Designing a minibinder against a DUF4440 domain-containing protein from Rhizobium radiobacter

The target, a DUF4440 domain-containing protein from Rhizobium radiobacter, has this sequence: MSAARSPVFDPHAALGMLQERTRVARDSEAQKLFSPEKVNAMLSDAAGRGQSEAIFAPSTPMDLTEDETAKTFKMALEAAGFIAEWKVSRTTPDADATTVLRVSWGWRWRCGADEWRTVCESFSLNRLEDRK

The starting design is a 94-residue minibinder: SYAQAIRELEQGIKNAEKDATPDNVDDLQEALVKTIKKYAGSLKRKSRIMLKKKAMKIFNFPEENPMPNYPAMLKMKDLLVDLAKSLIEVLKAQ

Here is the predicted structure of the unmutated complex.
Amino acid sequence: MSAARSPVFDPHAALGMLQERTRVARDSEAQKLFSPEKVNAMLSDAAGRGQSEAIFAPSTPMDLTEDETAKTFKMALEAAGFIAEWKVSRTTPDADATTVLRVSWGWRWRCGADEWRTVCESFSLNRLEDRK
Amino acid sequence: SYAQAIRELEQGIKNAEKDATPDNVDDLQEALVKTIKKYAGSLKRKSRIMLKKKAMKIFNFPEENPMPNYPAMLKMKDLLVDLAKSLIEVLKAQ
Repeated sequence: MSAARSPVFDPHAALGMLQERTRVARDSEAQKLFSPEKVNAMLSDAAGRGQSEAIFAPSTPMDLTEDETAKTFKMALEAAGFIAEWKVSRTTPDADATTVLRVSWGWRWRCGADEWRTVCESFSLNRLEDRK
Repeated sequence: SYAQAIRELEQGIKNAEKDATPDNVDDLQEALVKTIKKYAGSLKRKSRIMLKKKAMKIFNFPEENPMPNYPAMLKMKDLLVDLAKSLIEVLKAQ
């Protein structure tokens, strides 16, 4: 219980306190979301369903991209070889965006060998007039 | 136009170097494929030979790495950026 709730609002004192409370709440969420138990369950469950990715979303909309726990977790996954990417997600086109971490171990090139073969052949065909 | 293609490639390089994500790497790849298919026939032979050598490095990589891990994605990004920078220089010189 805080007596400070009765005094006139002081914007300078409030700014720093609110920024710190936001940072602490985000880090608390990141610690739960990226706990070893949760991570193992999420990745194993996705793999067991034949998936090659898992999405880690905070319980309420928040931006974890600058959170130290989240950044450390992403770096650890990348060091192990996972692809980990922050994505903006919306439940509907008009809904507020939230930032989720997509972790994958089955990414495929959008342009594969067939497309690159065509690219290489484009450089080999030398009749400029006939190509118009 | 060459100018529009150059702008798209420069933005793709900037995005991929800032953050090597699957989307950024794939976007640069698509911009390169589109630009090369459209303009390769108009390039001088010496330029086409040089660019083809770089493209061959890229062609072999996805064939041997159909499901890349993070290090493979970073390697592909470097190959794509190298080709894109060379292509930009060639288009500017034309």

All structures and outcomes described here are computed predictions, and none has been tested at the bench.

The first design makes the change Y70→T in helix 4 of the binder and ranks about the same as the start. The tyrosine lies against target E78 and G81 and shares a backbone hydrogen bond with G81. The smaller threonine keeps no lasting contact, and the binder shifts, picking up contacts with target W109 and D130. These may offset the loss. The starting design remains the best so far.

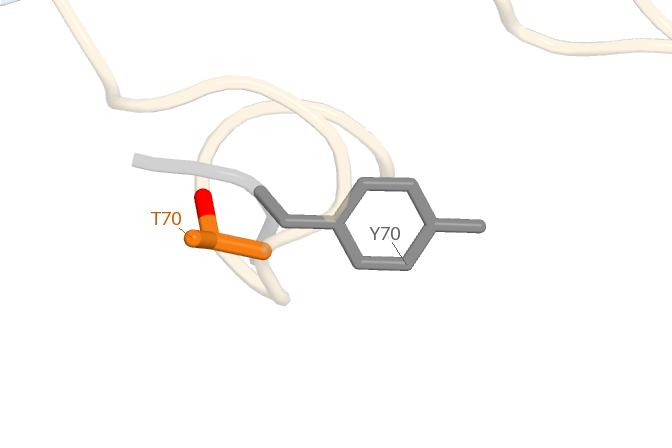
Y70→T, with the old binder laid onto the new pose and no target residue near enough to draw; close-ups show old side chains in gray, new ones in orange and target residues in blue. The close-ups each come from a single predicted structure, whose polar contacts are dashed; a bond that most other predictions lack is treated as absent in the text.

Combining F59→H in helix 3 with P68→E in the following loop is predicted to be severely damaging. Binder F59 normally rests against target A113, W116 and R117, and P68 against target W107 and W109. With both replaced, no reliable bound arrangement emerges. Putting polar side chains against these tryptophans probably weakens hydrophobic packing, although either change could be responsible.

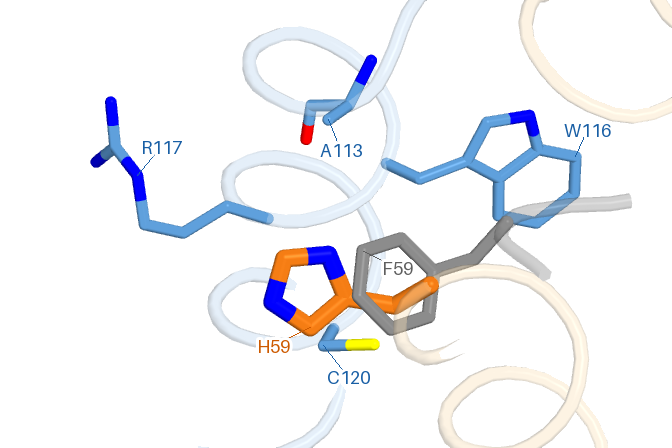
F59→H beside target A113, W116, R117 and C120.

The change S42→Q, in helix 2, is predicted to be tolerated, leaving the ranking about level. The serine only grazes target L128, and the glutamine only grazes target E129. Such a peripheral position seems to gain little from a longer polar side chain, and S42 stays.

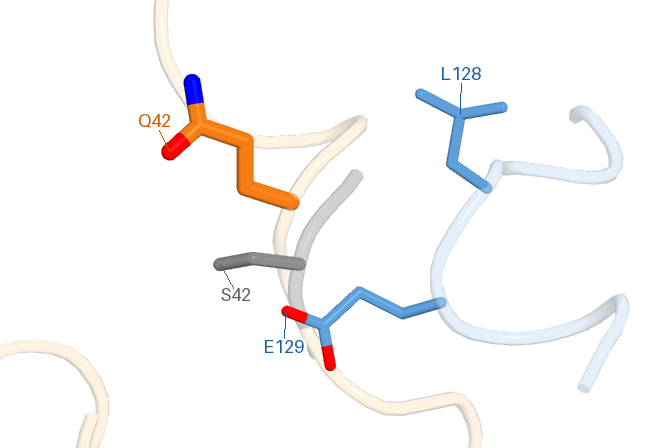
S42→Q near target L128 and E129.

With L80→D in helix 4, computed binding goes down sharply. The leucine is one of several nonpolar binder residues gathered around target W116, and with aspartate the binder has no dependable placement. Burying a carboxylate means stripping away its water, a cost that could disrupt both this pocket and the binder's own fold.

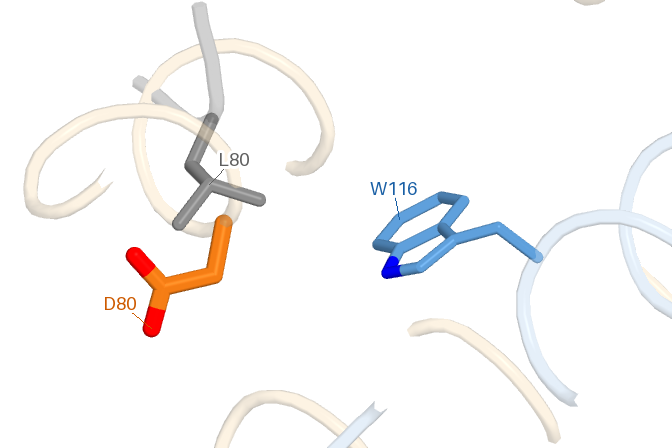
L80→D and target W116, with the variant laid onto the earlier design's pose.

The next design carries F61→L in helix 3 and outperforms the start in silico. The phenylalanine sits against target W109, whereas the leucine hardly reaches it. Nearby, binder P62 now meets target A113 and binder M67 meets target G106, while binder Q29 loses some contacts. The smaller side chain may let its neighbors settle more comfortably, but the contacts offer no clear explanation. F61→L is carried forward in the new best design so far.

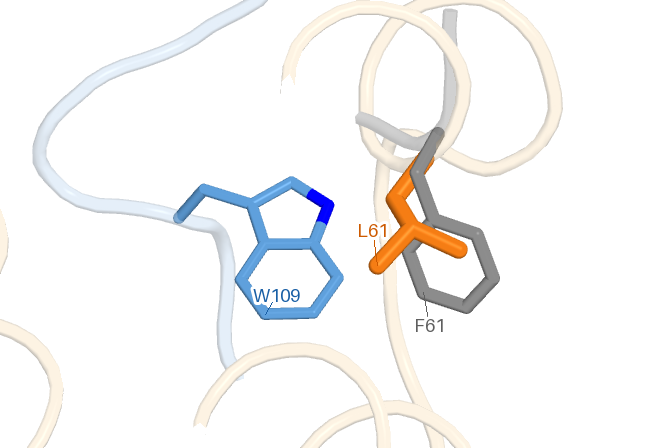
F61→L next to target W109.

Adding Q29→S in helix 2 and P62→Q in helix 3 is predicted to be advantageous. The serine keeps the hydrogen bond that Q29 makes to target W116 but gives up the contact with target C111. At position 62, glutamine retains the proline's contacts with target W109, G112 and A113, reaches W116, and hydrogen bonds to the backbone of C111 and A113. An amide is well suited to pairing with exposed backbone, which may explain the gain, though this design cannot separate the changes. Both join the best design so far.

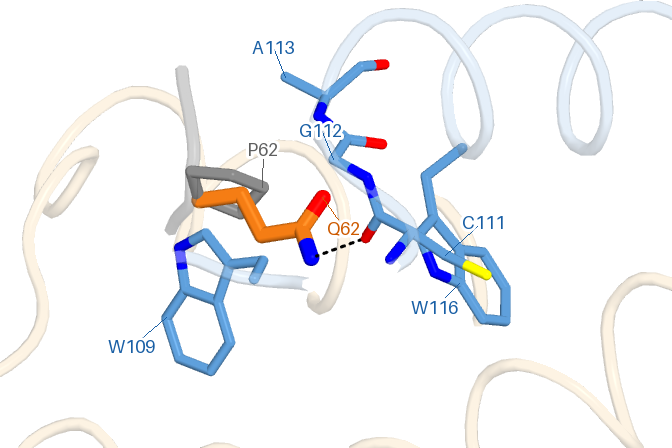
P62→Q among target W109, C111, G112, A113 and W116.

A design with I58→H and Q62→V, both in helix 3, is predicted to bind worse than the best design so far. The histidine keeps the isoleucine's contact with target W116 and adds W109. The valine still touches target W109, G112 and A113, but loses W116 and the backbone hydrogen bonds. The cost could come from that loss, from a polar ring in a nonpolar site, or from both.

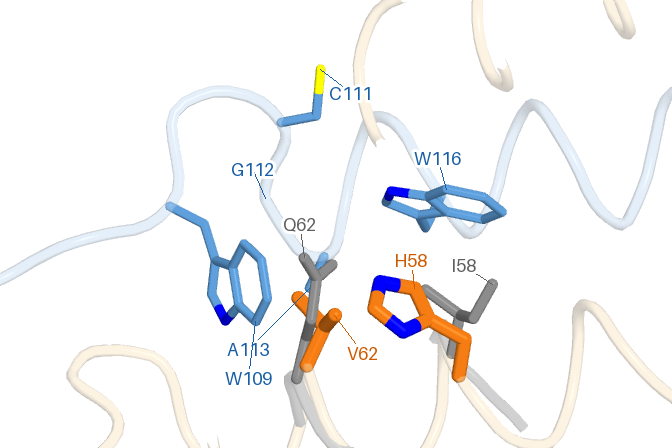
Q62→V and I58→H with target W109, C111, G112, A113 and W116.

When S29→D is paired with P68→A, computed binding goes down. The aspartate preserves the hydrogen bond to target W116 and also leans on C111 and W116. The alanine stays against target W107 and W109 and adds a backbone hydrogen bond to W107. The contacts therefore do not account for the decline. A charge beside tryptophan, or a looser loop without its proline, might be the cause.

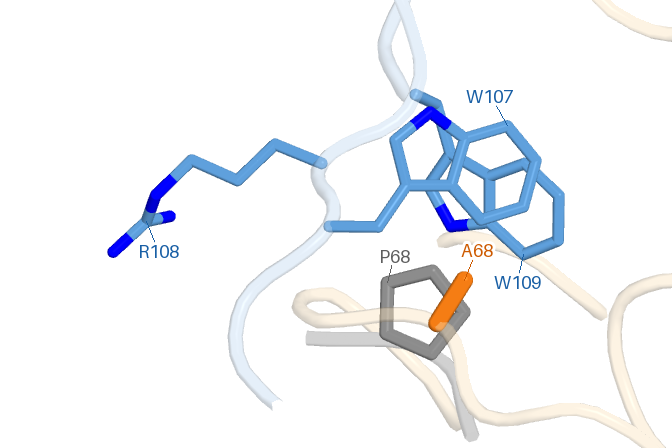
P68→A alongside target W107, R108 and W109.

On its own, S29→A ranks about level with the best design so far. Alanine cannot hydrogen bond to target W116 as the serine does, and touches target C111 instead, while binder D23 and D26 regain salt bridges to target R110. The serine's hydrogen bond thus appears dispensable, but with no clear gain S29 is retained.

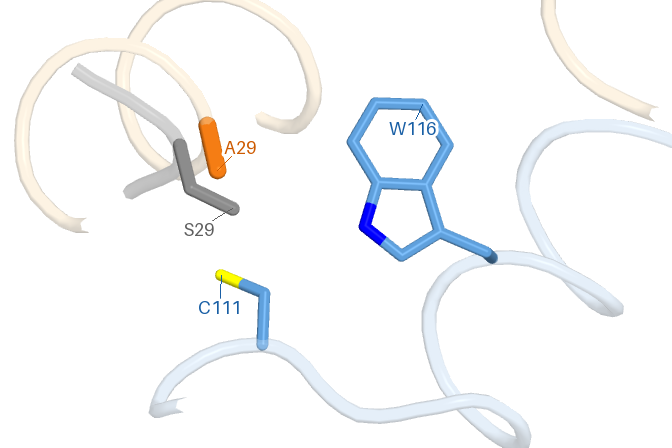
S29→A with target C111 and W116.

The loop changes T21→H and M67→L together underperform by a wide margin in silico. The histidine lies against target E85 just as the threonine does, and the leucine contacts target R108 where the methionine contacts G106. Binder D26 even gains a salt bridge to target R110. These modest differences do not explain so large a drop, and neither change can be singled out.

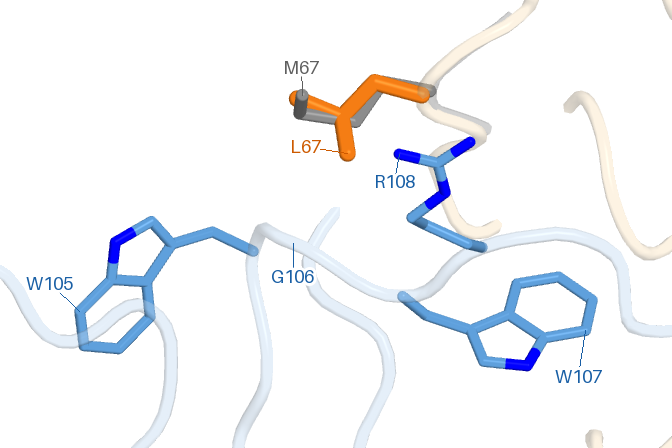
M67→L near target W105, G106, W107 and R108.

With P71→Q in helix 4, computed binding goes up. The proline merely brushes target G81, whereas the glutamine hydrogen bonds to the backbone of target E78. Elsewhere, binder R48 gains a salt bridge to target D130, and binder M67 meets target R108. Proline has no hydrogen bond donor, so supplying one near an available backbone carbonyl is a plausible source of the gain. The best design so far now carries F61→L, Q29→S, P62→Q and P71→Q.

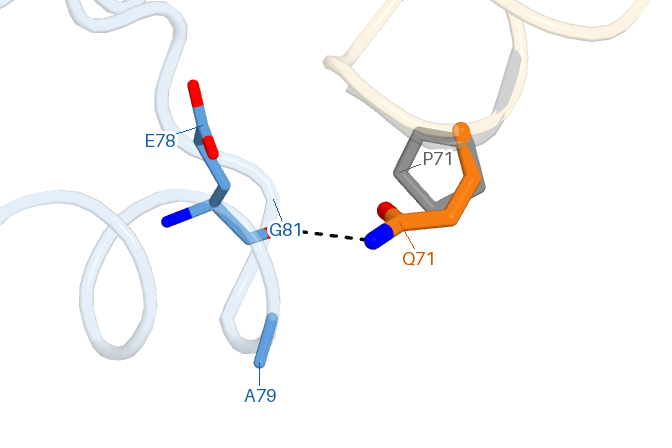
P71→Q beside target E78, A79 and G81.

Making I36→M in helix 2 and I58→L in helix 3 is predicted to be tolerated, with no real change in rank. Position 36 still lies against target V119 and F123, and position 58 against target W116, although hydrogen bonds from binder S29, R48 and K52 drop away. These sites seem to accept some variation in shape when the side chains stay hydrophobic. Neither change is kept.

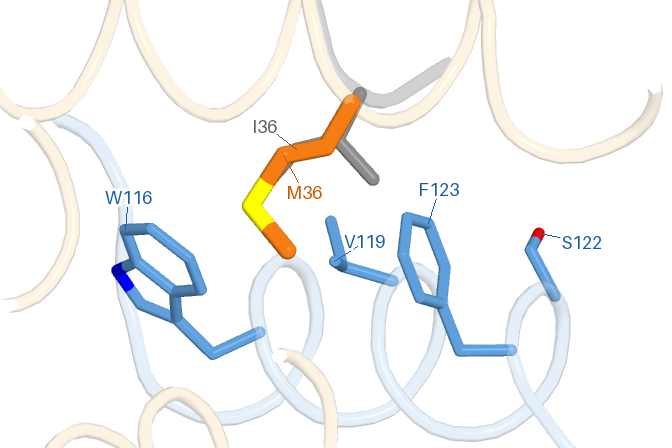
I36→M with target W116, V119, S122 and F123.

A design combining S29→N with the loop change L43→T ranks far worse. The asparagine loses the hydrogen bond to target W116 and finds no stable partner. Position 43 stays marginal, with leucine skimming target F123 and D130, and threonine skimming S122, F123 and R127. Binder D26 also loses its hold on target W107. Since alanine at 29 is tolerated, the missing bond to W116 is unlikely to be the whole reason, and a wider disturbance of helix 2 may be involved.

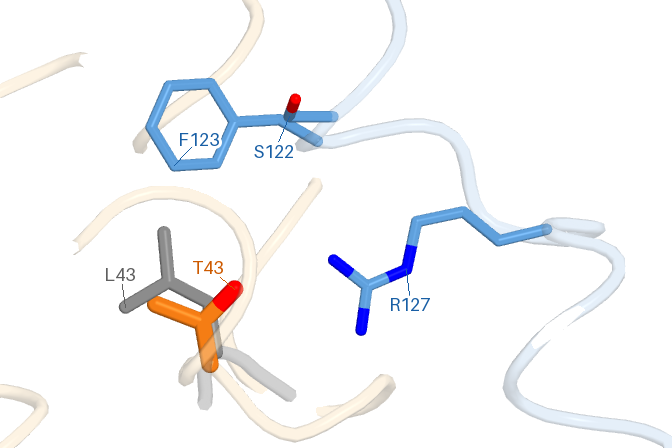
L43→T near target S122, F123 and R127.

The single change Q62→F is predicted to be damaging. The ring spreads over target W109, C111, G112, A113 and W116, but cannot make the glutamine's hydrogen bonds to the backbone of C111 and A113. Binder V25 and D26 also lose interactions with target W107. Broader contact does not help here, perhaps because a rigid, bulky ring fits this recess poorly.

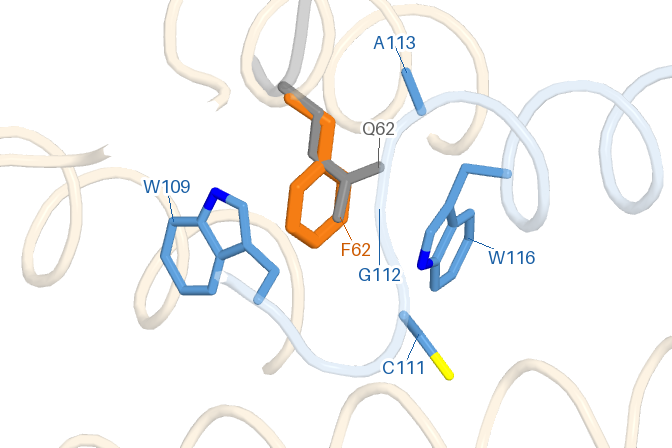
Q62→F among target W109, C111, G112, A113 and W116.

With G41→A in helix 2, computed binding falls steeply. The glycine has no persistent contact with the target, yet with alanine the model cannot place the binder convincingly. Lost contacts cannot explain this. Glycine near the end of a helix can adopt backbone angles or fit spaces that alanine cannot, so it may be needed for the binder's own shape.

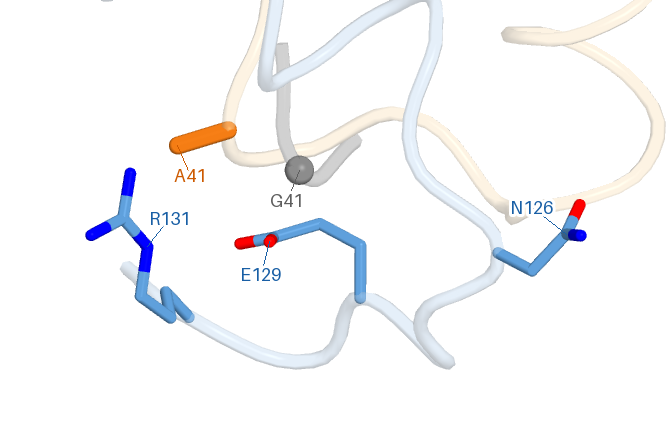
G41→A with target N126, E129 and R131.

The helix 3 changes R45→M and A55→K are together predicted to bind far worse. Binder R45 ordinarily touches target D130, and A55 tucks against target W116 and F123. The altered binder has no trustworthy position on the target. A long, charged lysine is probably hard to fit where alanine meets aromatic rings, but removing the arginine beside D130 may also contribute.

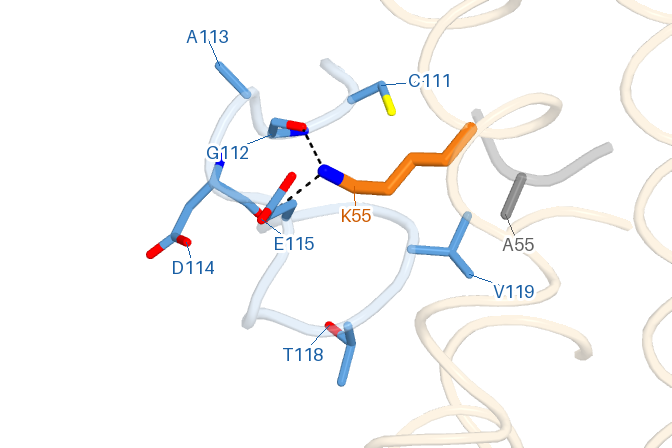
A55→K with target C111, G112, A113, D114, E115, T118 and V119.

Pairing E30→M in helix 2 with Q62→L underperforms the best design so far in silico. The methionine touches target R110 and C111 but cannot reproduce the glutamate's salt bridge to R110. The leucine covers target W109, G112, A113 and W116 without the glutamine's bonds to the backbone. Each change trades a polar interaction for nonpolar contact, and either trade could be costly.

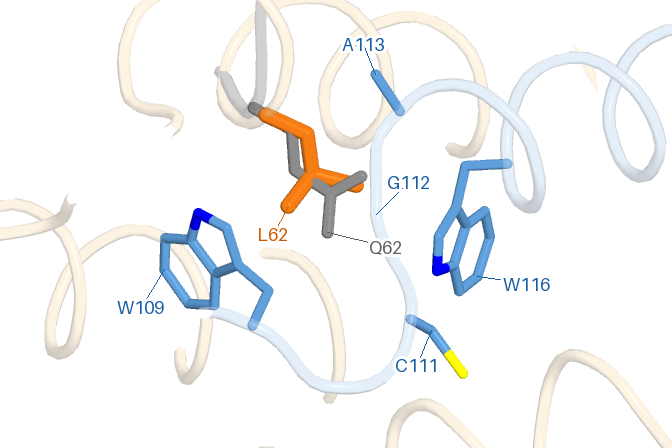
Q62→L among target W109, C111, G112, A113 and W116.

With V33→I in helix 2 and Q62→M, the design ranks about the same as the best so far. The isoleucine keeps the valine's contacts with target C111, W116 and V119 and adds E115. The methionine lies along target W109, C111, G112, A113 and W116 without hydrogen bonding. Like glutamine, it is flexible and unbranched near the backbone, so shape may matter here as well as polarity, unless I33 is compensating for a loss. Neither change is kept.

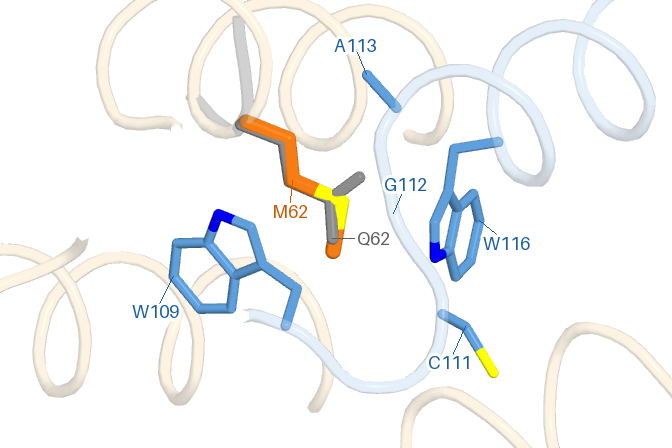
Q62→M among target W109, C111, G112, A113 and W116.

The best design overall carries Q29→S, F61→L, P62→Q and P71→Q. It ranks far better than the start, and its interface is predicted with confidence.

Its sequence is: SYAQAIRELEQGIKNAEKDATPDNVDDLSEALVKTIKKYAGSLKRKSRIMLKKKAMKIFNLQEENPMPNYQAMLKMKDLLVDLAKSLIEVLKAQ

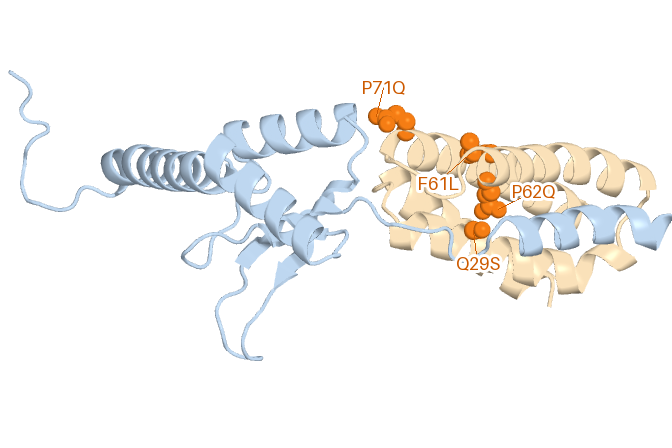
The final complex, with the target in pale blue, the binder in pale orange and the side chains that differ from the start as orange spheres.

For this target, the predictions favor a hydrophobic center built around its aromatic residues. Binder L32, V33, A55, I58, F59, L80 and L83 surround target W116, while I36, A40, L51 and A55 cover target F123. Binder P22, V25, P68, M73 and M76 meet target W107 or W109. Conservative nonpolar replacements at 33, 36 and 58 are tolerated in the combinations tried, and leucine is preferred to phenylalanine at 61.

Around that center, the predictions favor polar side chains with a specific partner. Glutamine at binder position 62 reaches the backbone of target C111 and A113, and glutamine at 71 reaches that of target E78. Binder D26 hydrogen bonds to target W107, the acidic D27 and E30 pair with target R110, and the basic K37 and R48 pair with target E115 and D130. A small serine or alanine suits position 29.

The predictions argue against charge in the hydrophobic center, most directly at binder position 80 and possibly at 55 and 68. They also disfavor phenylalanine at 62, and perhaps valine or leucine there, as well as the paired changes tried at 21 and 67 and at 29 and 43. Finally, they favor keeping glycine at 41, even though it makes no lasting contact with the target.